Engineer: Which surface does the starting nanobody cover on this target, an ABC-type transport auxiliary lipoprotein component domain-containing protein from Aquitalea?

The target is: MKMRNLARGMCLCAVLLTACTSVPSRFYQLQATSMPGQNQRPGAVLLVEQVTLPAGMDRPQLLLENAEGRPQLQEQDYWTASLSRLLTQAVAGNLAAQLGLSTIYAAPQLSLGRTDLSLQLDIREFRLRHGQGASLAAAWRLVQSASHKVLLQGYFNQQQAVTVPGNAALVAAQQQLLDALSRQIGTEMAAHPDYLHPAA

The nanobody starts as: QVQLQESGGGLVQAGGSLRLSCAASGSVFSNAIMTWYRQAPGKQREWVATMVSPRLKEYASSVEGRFTLSRDNAKNTVYLQMNSLKPEDTAVYYCNLQQIGSNYWGQGTQVTVSS

A model of the two together, with the target as the first chain:
């Protein structure tokens, strides 16, 4: 009884172990697509606050809409970090490159002292739609930290069609939209150099 | 704003190889997506391969393992190395470049694979 039961148990475990082989997970990133140049200089200390997302979006897996428009969680496809963190870092990096400022930081920044400016982003739409493309909508505000005064605000709402199959092309389209959002914000900020380089 | 120029097509026997080039000029963004499509006579255009980023490439199942994308970043040129060519690969091959708000097409290059 003991030896025969052990042999059966070992065979069952071996079969279960071979049945556990699965397709490897895929990982996707959103990031700053512009690298800071050699002419970065200090200015106003700007903190890009952690981006807020619609409910249900801040999960590790990609969320796609299928051809019927139904949300489907992609069990084999993951963000490399939390989506809010990826977006926060990408915007901060893109703005630093666009504005030529070395003093733009992404939250969280525990070693950062007082800030002069705070950028707040509220993502209203972040969609990956199979067979259609990506869409991004965001409201944003540039706030003076000491007074809490809103200095600038804007709204971004764009879509990027993608007919190429696969999740990678949808994520790349979101990267294009994120870069366009960053460019809009940076262009508005660049029109007010007094905010970025306050007089001593 | 962006112009695309394909080259490298021609006549080849089955089992042979060709290398297609797609050179992009003008204001090309670093996040641009470059894609090869092909269209055989009497058929709809079909997706072949996409360079999503320099490190991320996607292939149609009909060409995977035979076709390889590569990129020359300094020249904004994407290459499609086509090995083990079959008569069903005969088509006009088109290069496409997609960047935000814009979609550019080359004029195409003919690939003919004889049996």
């Amino acid at each position: 009884m003991k030896m025969r039961n052990l042999a059966r148990g070992m065979c069952l475990c071996a079969v279960l172990l071979t049945a556990c082989t699965s397709v490897p997970s895929r990982f996707y990133q959103l990031q700053a697509t512009s690298m800071p140049g050699q002419n970065q200089r200090p200015g106003a200390v700007l903190l890009v606050e952690q981006v807020t997302l619609p409910a249900g979006m801040d999960r590790p897996q990609l969320l796609l809409e299928n051809a019927e428009g139904r949300p489907q969680l992609q069990e084999q496809d993951y963000w490399t970090a939390s989506l809010s963190r990826l977006l926060t870092q990408a915007v901060a990096g893109n703005l630093a490159a666009q504005l030529g400022l070395s003093t733009i930081y992404a939250a969280p920044q525990l070693s950062l002292g007082r800030t002069d400016l705070s950028l707040q982003l509220d993502i209203r739409e972040f969609r990956l739609r199979h067979g259609q493309g990506a869409s991004l909508a965001a409201a944003w505000r540039l706030v003076q930290s000491a007074s809490h005064k809103v200095l600038l605000q804007g709204y971004f709402n764009q879509q990027q069609a993608v007919t190429v199959p696969g999740n990678a092309a949808l994520v790349a389209a979101q990267q294009q939209l994120l870069d366009a959002l960053s460019r809009q914000i940076g262009t508005e900020m660049a029109a007010h150099p007094d905010y970025l380089h306050p007089a001593a | 704003q962006v112009q695309l120029q394909e080259s490298g097509g021609g006549l080849v026997q089955a089992g042979g190889s060709l290398r297609l080039s797609c050179a992009a000029s003008g204001s090309v963004f670093s996040n641009a997506i470059m894609t090869w499509y092909r269209q055989a006579p009497g058929k709809q255009r079909e997706w072949v391969a996409t360079m999503v980023s320099p490190r991320l490439k996607e292939y149609a199942s009909s060409v995977e393992g035979r076709f390889t994308l590569s990129r020359d970043n300094a020249k904004n040129t994407v290459y499609l190395q086509m090995n083990s060519l079959k008569p069903e690969d005969t088509a006009v091959y088109y290069c496409n470049l997609q960047q935000i708000g814009s979609n550019y097409w080359g004029q195409g290059t003919q690939v003919t694979v004889s049996s």

Analyst: It covers a helix face running from target A168 to D179, a strand around Q160, and the connecting loop at V164 and P165. Numbering is sequential along each chain, with no antibody scheme. All structures and outcomes here are computed predictions, not measurements.

Engineer: What does T50V/Q98K do to the binder?

Analyst: It is predicted to bind far worse. In the parent sequence, binder T50 rests on target V164 and Q98 makes a backbone hydrogen bond to Q176. The mutant has no reliable placement, so its contacts are unknown.

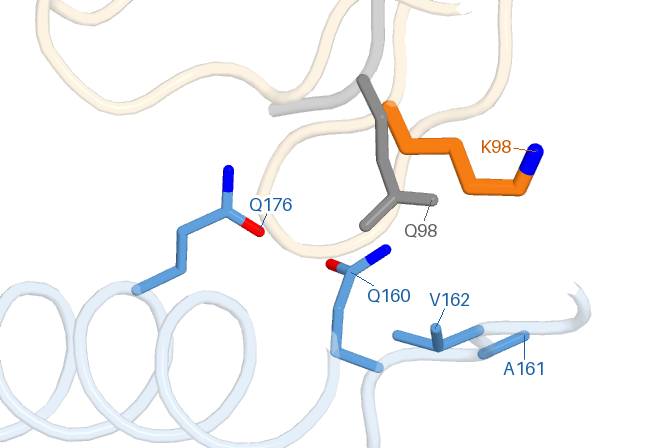
Q98K is shown near Q160 and Q176, with the old side chain gray, the new one orange and target residues blue. In every panel, a dashed line is a polar contact in that particular model; the text goes by what most predictions agree on, which may be fewer bonds.

Engineer: And E58F/I100F?

Analyst: Predicted affinity is far lower, with no dependable pose. Binder E58 originally grazes target A168, while I100 sits against Q160 and L177. Either aromatic ring may be too bulky.

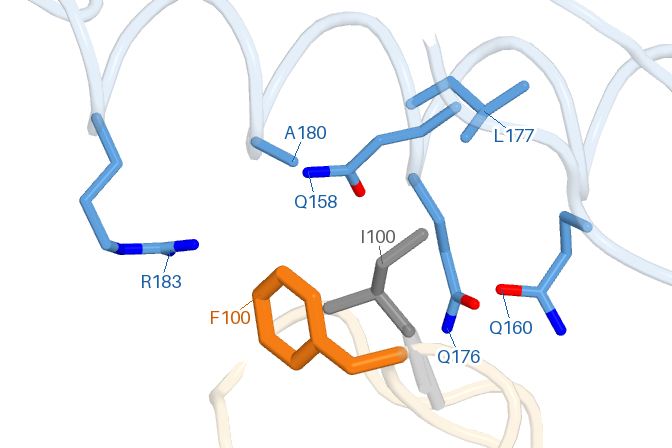
I100F is shown with target Q160, Q176 and L177.

Engineer: How about E58L/G101D?

Analyst: It comes out far behind in the prediction. Binder G101 normally forms a backbone hydrogen bond with target Q160, but the mutant's position is too uncertain to show what changes.

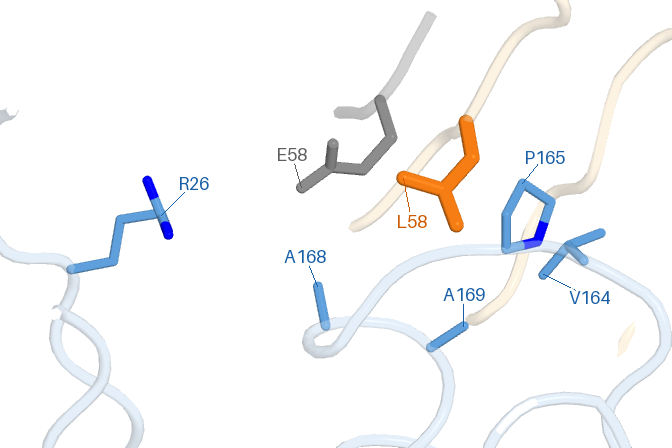
E58L appears beside target R26 and A168.

Engineer: What about K57Q/G101N?

Analyst: This design is predicted to bind better and becomes the parent sequence. Binder N101 keeps the backbone bond to target Q160 and adds a hydrogen bond to Q158, plausibly because its amide suits this polar strand. Position 57 has no stable contact before or after, though it may contribute.

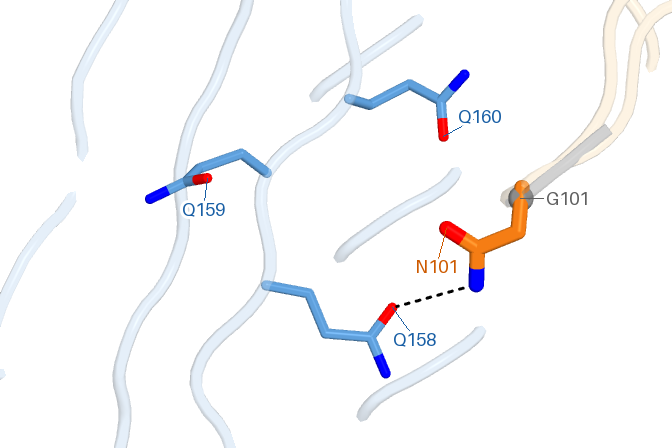
G101N is shown with target Q158, Q159 and Q160.

Engineer: And adding N31S/E58D?

Analyst: Predicted affinity is higher, so both mutations carry forward. Binder S31 retains asparagine's hydrogen bonds to target Q176 and D179 and also leans on Q175. Position 58 trades packing against target A168 for a salt bridge with R26, which the shorter acid may meet more comfortably. Binder Q57 gains a backbone bond to R26, L56 moves from target A168 to Y28, I33 picks up A169, and I100 leaves A180.

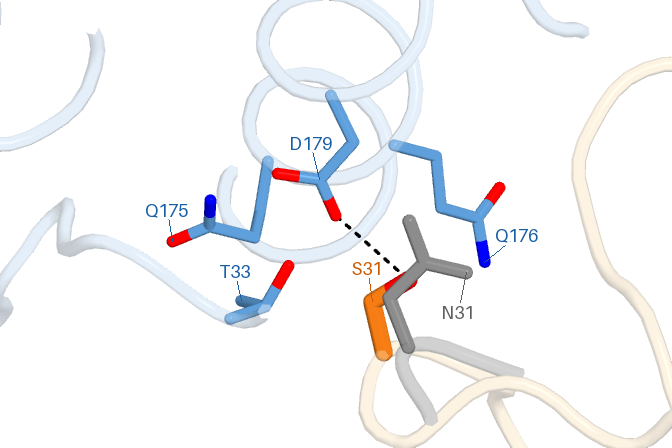
N31S appears with target Q175, Q176 and D179.

Engineer: What happens with F29I/S31R?

Analyst: It is predicted to bind worse. Binder R31 keeps the bond to target Q176 and reaches the backbone of T33, but gives up Q175 and D179. Binder I29 loses a faint touch on R183, while I33 gains A173. The new contacts apparently don't compensate.

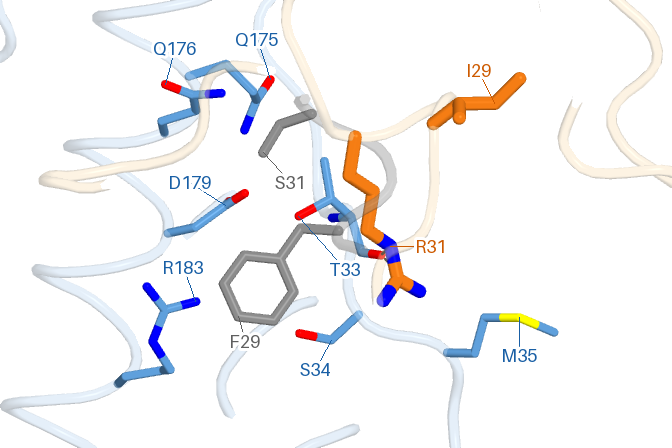
S31R and F29I are shown with target T33, Q176, D179 and R183.

Engineer: And L56I/Q99W?

Analyst: That falls far behind in the prediction, without a trustworthy pose. Binder L56 lies against target Y28 in the parent sequence, and Q99 skims Q160 and Q176. Altered branching or tryptophan's bulk could spoil the fit.

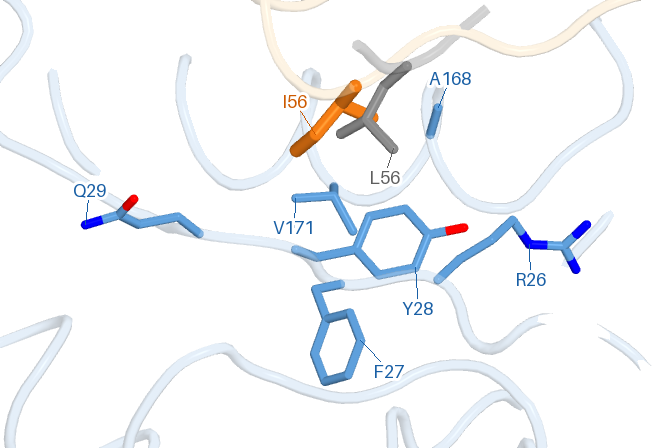
L56I appears near target R26 and Y28.

Engineer: How does T35S/N101L fare?

Analyst: Predicted affinity is much lower. Binder position 35 still grazes target V164, and 101 keeps its backbone bond to Q160, so the contacts don't explain the drop.

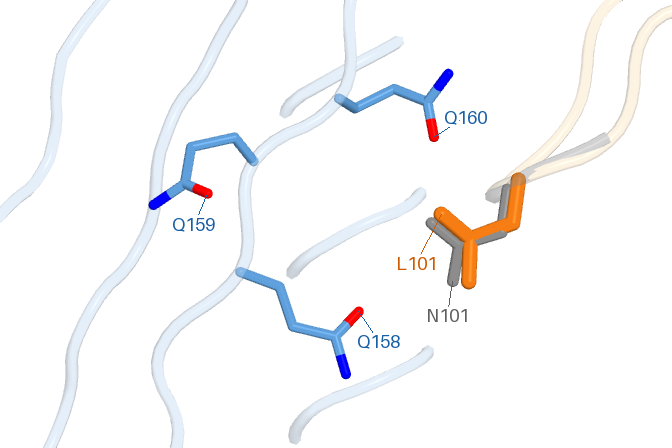
N101L is shown beside target Q158 and Q160.

Engineer: What about I33L/D58Y?

Analyst: It is predicted to bind far worse and cannot be placed reliably. Tyrosine lacks the charge that pairs binder D58 with target R26, and leucine may fit A169 and A172 less snugly than binder I33 does.

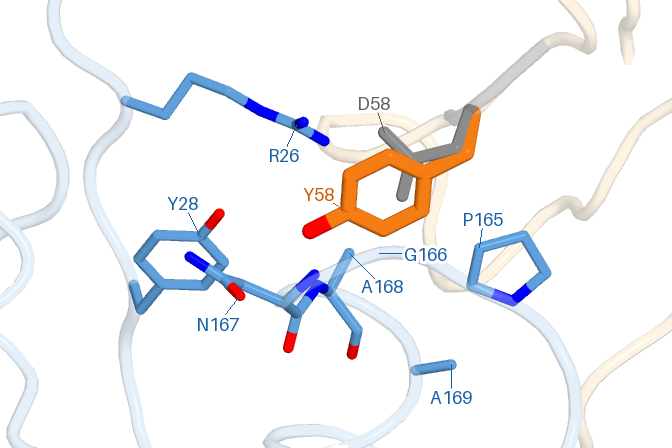
D58Y is laid onto the parent sequence's pose near target R26 and Y28.

Engineer: And Q57I/N101G?

Analyst: Predicted affinity is far lower, and the pose is unresolved. Binder Q57 and N101 make backbone bonds with target R26 and Q160. Such bonds could survive substitution, as the starting glycine shows, so the cause is unclear.

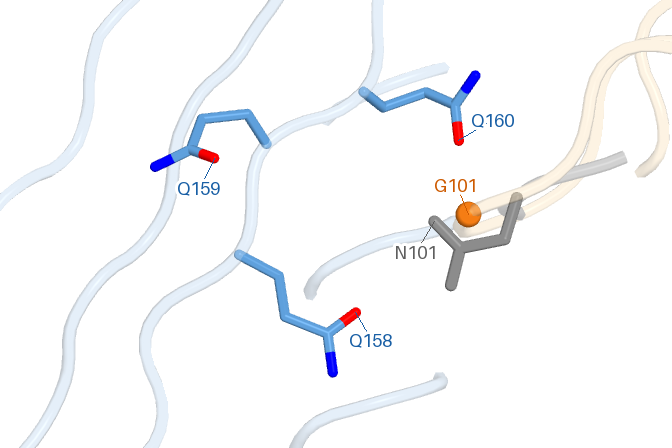
N101G appears with target Q158 and Q160.

Engineer: What does D58L/Q99N give?

Analyst: The prediction puts it far behind, with no credible placement. Binder Q99 only brushes target Q160 and Q176, so removing D58's salt bridge to R26 seems the likelier cause.

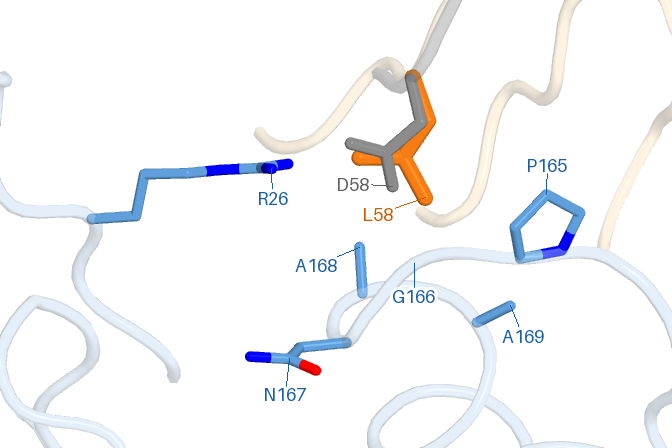
D58L is overlaid on the parent sequence's pose beside target R26 and A168.

Engineer: And S31T/D58G?

Analyst: It is predicted to bind much worse, again without a settled pose. Glycine removes the acid facing target R26, while threonine adds a methyl group that might crowd Q175 and Q176.

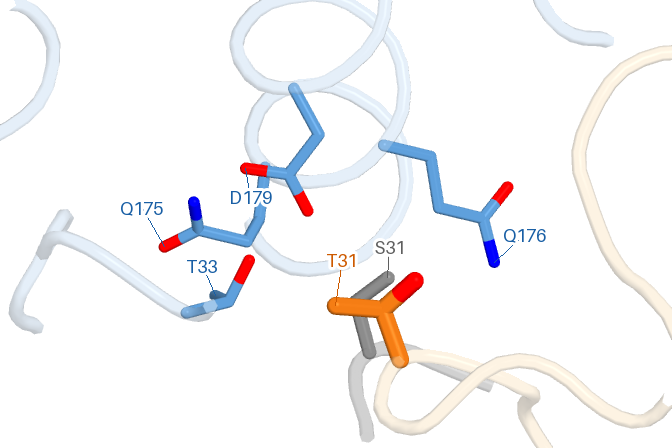
S31T is shown with target Q175, Q176 and D179.

Engineer: How about S30R/V52L?

Analyst: Predicted affinity is far lower. Binder position 30 goes from grazing target T33 to resting on M35, and 52 keeps A168 but swaps A172 for A169. Contacts with target R183 and Q176 appear, yet binder I33 loses A169, L56 loses Y28 and Q57 loses R26. The larger side chains may shift the nanobody.

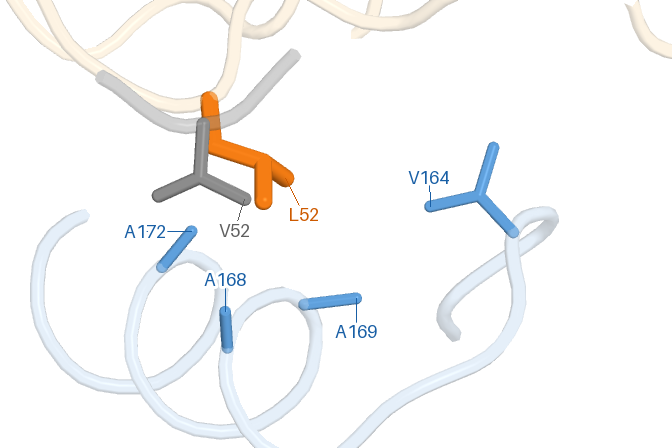
V52L appears with target A168, A169 and A172.

Engineer: What happens with F29S/N103D?

Analyst: It comes out ahead in the prediction and becomes the parent sequence. Binder S29 drops phenylalanine's light touch on target R183, position 103 has no stable contact either way, and S31 loses its bond to D179. These contacts don't account for the gain.

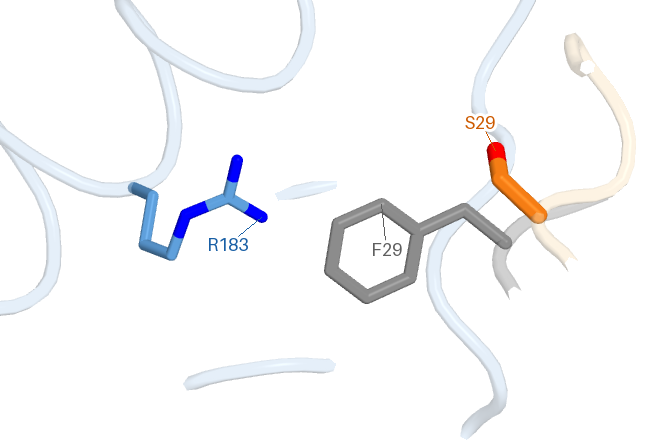
F29S is shown with target R183.

Engineer: And S31D/Q98A?

Analyst: It is predicted to bind far worse, with no reliable pose. Alanine cannot reproduce binder Q98's hydrogen bond to the backbone of target A161. Aspartate, replacing the serine against target Q175 and Q176, may be repelled by nearby D179.

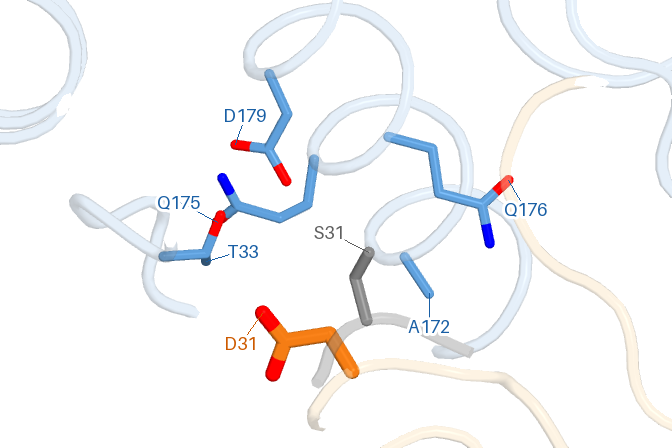
S31D is laid onto the parent sequence's pose near target Q175, Q176 and D179.

Engineer: What about S31P/V52Y?

Analyst: It lands far behind in the prediction. Binder P31 keeps its backbone bond but packs against target Q176 and D179 instead of Q175. Y52 adds target V164 and A169, binder I33 exchanges A169 for Q176, and Q98 gains bonds to T163 and Q176. More contacts need not mean a better fit.

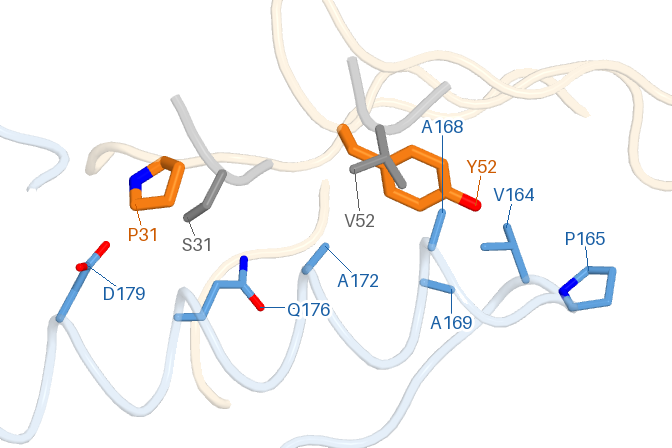
V52Y and S31P appear with target V164, A168, A172 and Q176.

Engineer: How does D58G/I100L fare?

Analyst: Predicted affinity is much lower. Binder G58 loses the salt bridge to target R26, L100 holds Q160 and L177 but not Q176, and V52 leaves A172. This again suggests the acid matters, though no design changes it alone.

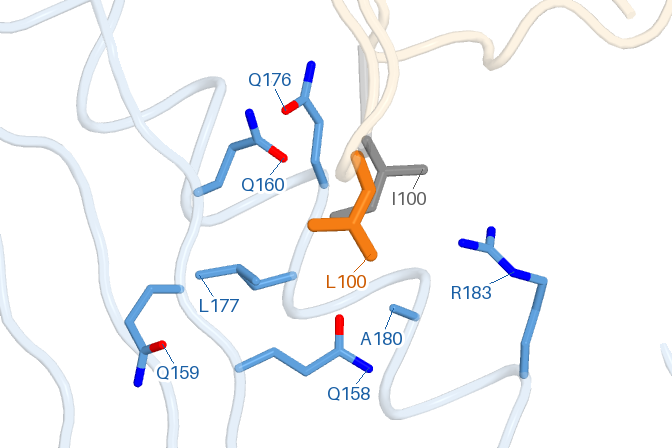
I100L is shown with target Q160, Q176 and L177.

Engineer: And I33W/Q57R?

Analyst: It is predicted to bind far worse. Binder W33 spreads beyond target A169 and A172 onto V162, A173 and Q176, and I100 gains a backbone bond to Q176. However, binder Q98 loses A161, and R57 merely brushes target R26 instead of bonding to it, perhaps through charge repulsion.

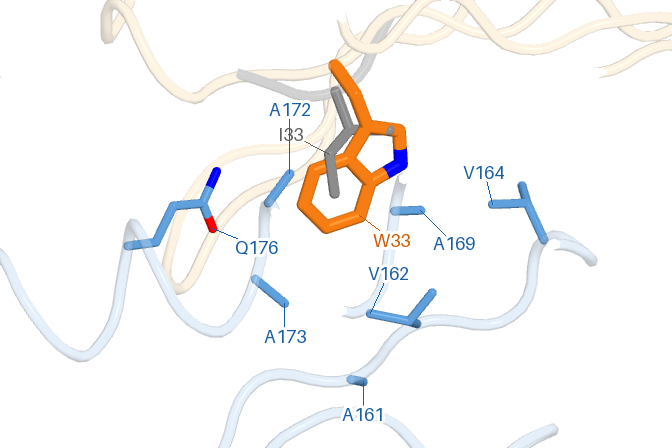
I33W appears with target V162, A169, A172 and Q176.

Engineer: Which design is best overall?

Analyst: The one carrying F29S/N31S/K57Q/E58D/G101N/N103D, which has a confidently modelled interface and is predicted to bind far better than the start.

Its sequence is: QVQLQESGGGLVQAGGSLRLSCAASGSVSSSAIMTWYRQAPGKQREWVATMVSPRLQDYASSVEGRFTLSRDNAKNTVYLQMNSLKPEDTAVYYCNLQQINSDYWGQGTQVTVSS

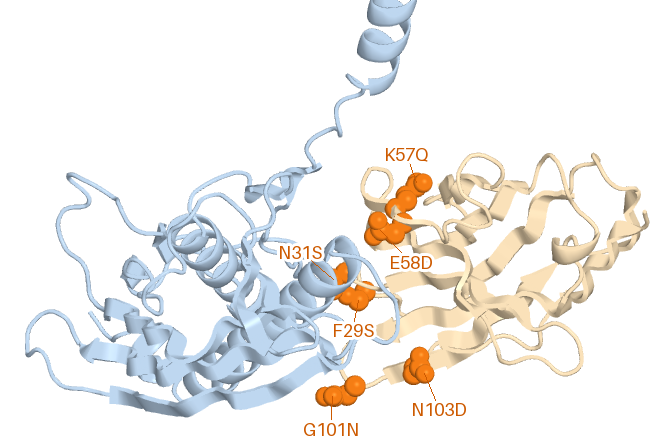
The whole final complex shows the target in pale blue, the binder in pale orange and the mutated side chains as orange spheres.

Engineer: What does this target want from a binder?

Analyst: The predictions favor compact hydrophobic residues, binder I33 and V52, against the helix's alanines, with W47 over target V164 and P165, L56 on Y28, and I100 against Q160, Q176 and L177. Around these they favor polar binder residues: a small S31 beside target Q175, Q98 bonding to A161 and Q176, N101 along the strand, and neutral Q57 with acidic D58 at R26. Binder S29 and D103 are favored together, without stable contacts.

Because mutations come in pairs, individual preferences remain inferences. Still, the predictions argue against enlarging binder positions 31, 33 or 52, reshaping I100, replacing Q98, or removing the negative charge at 58.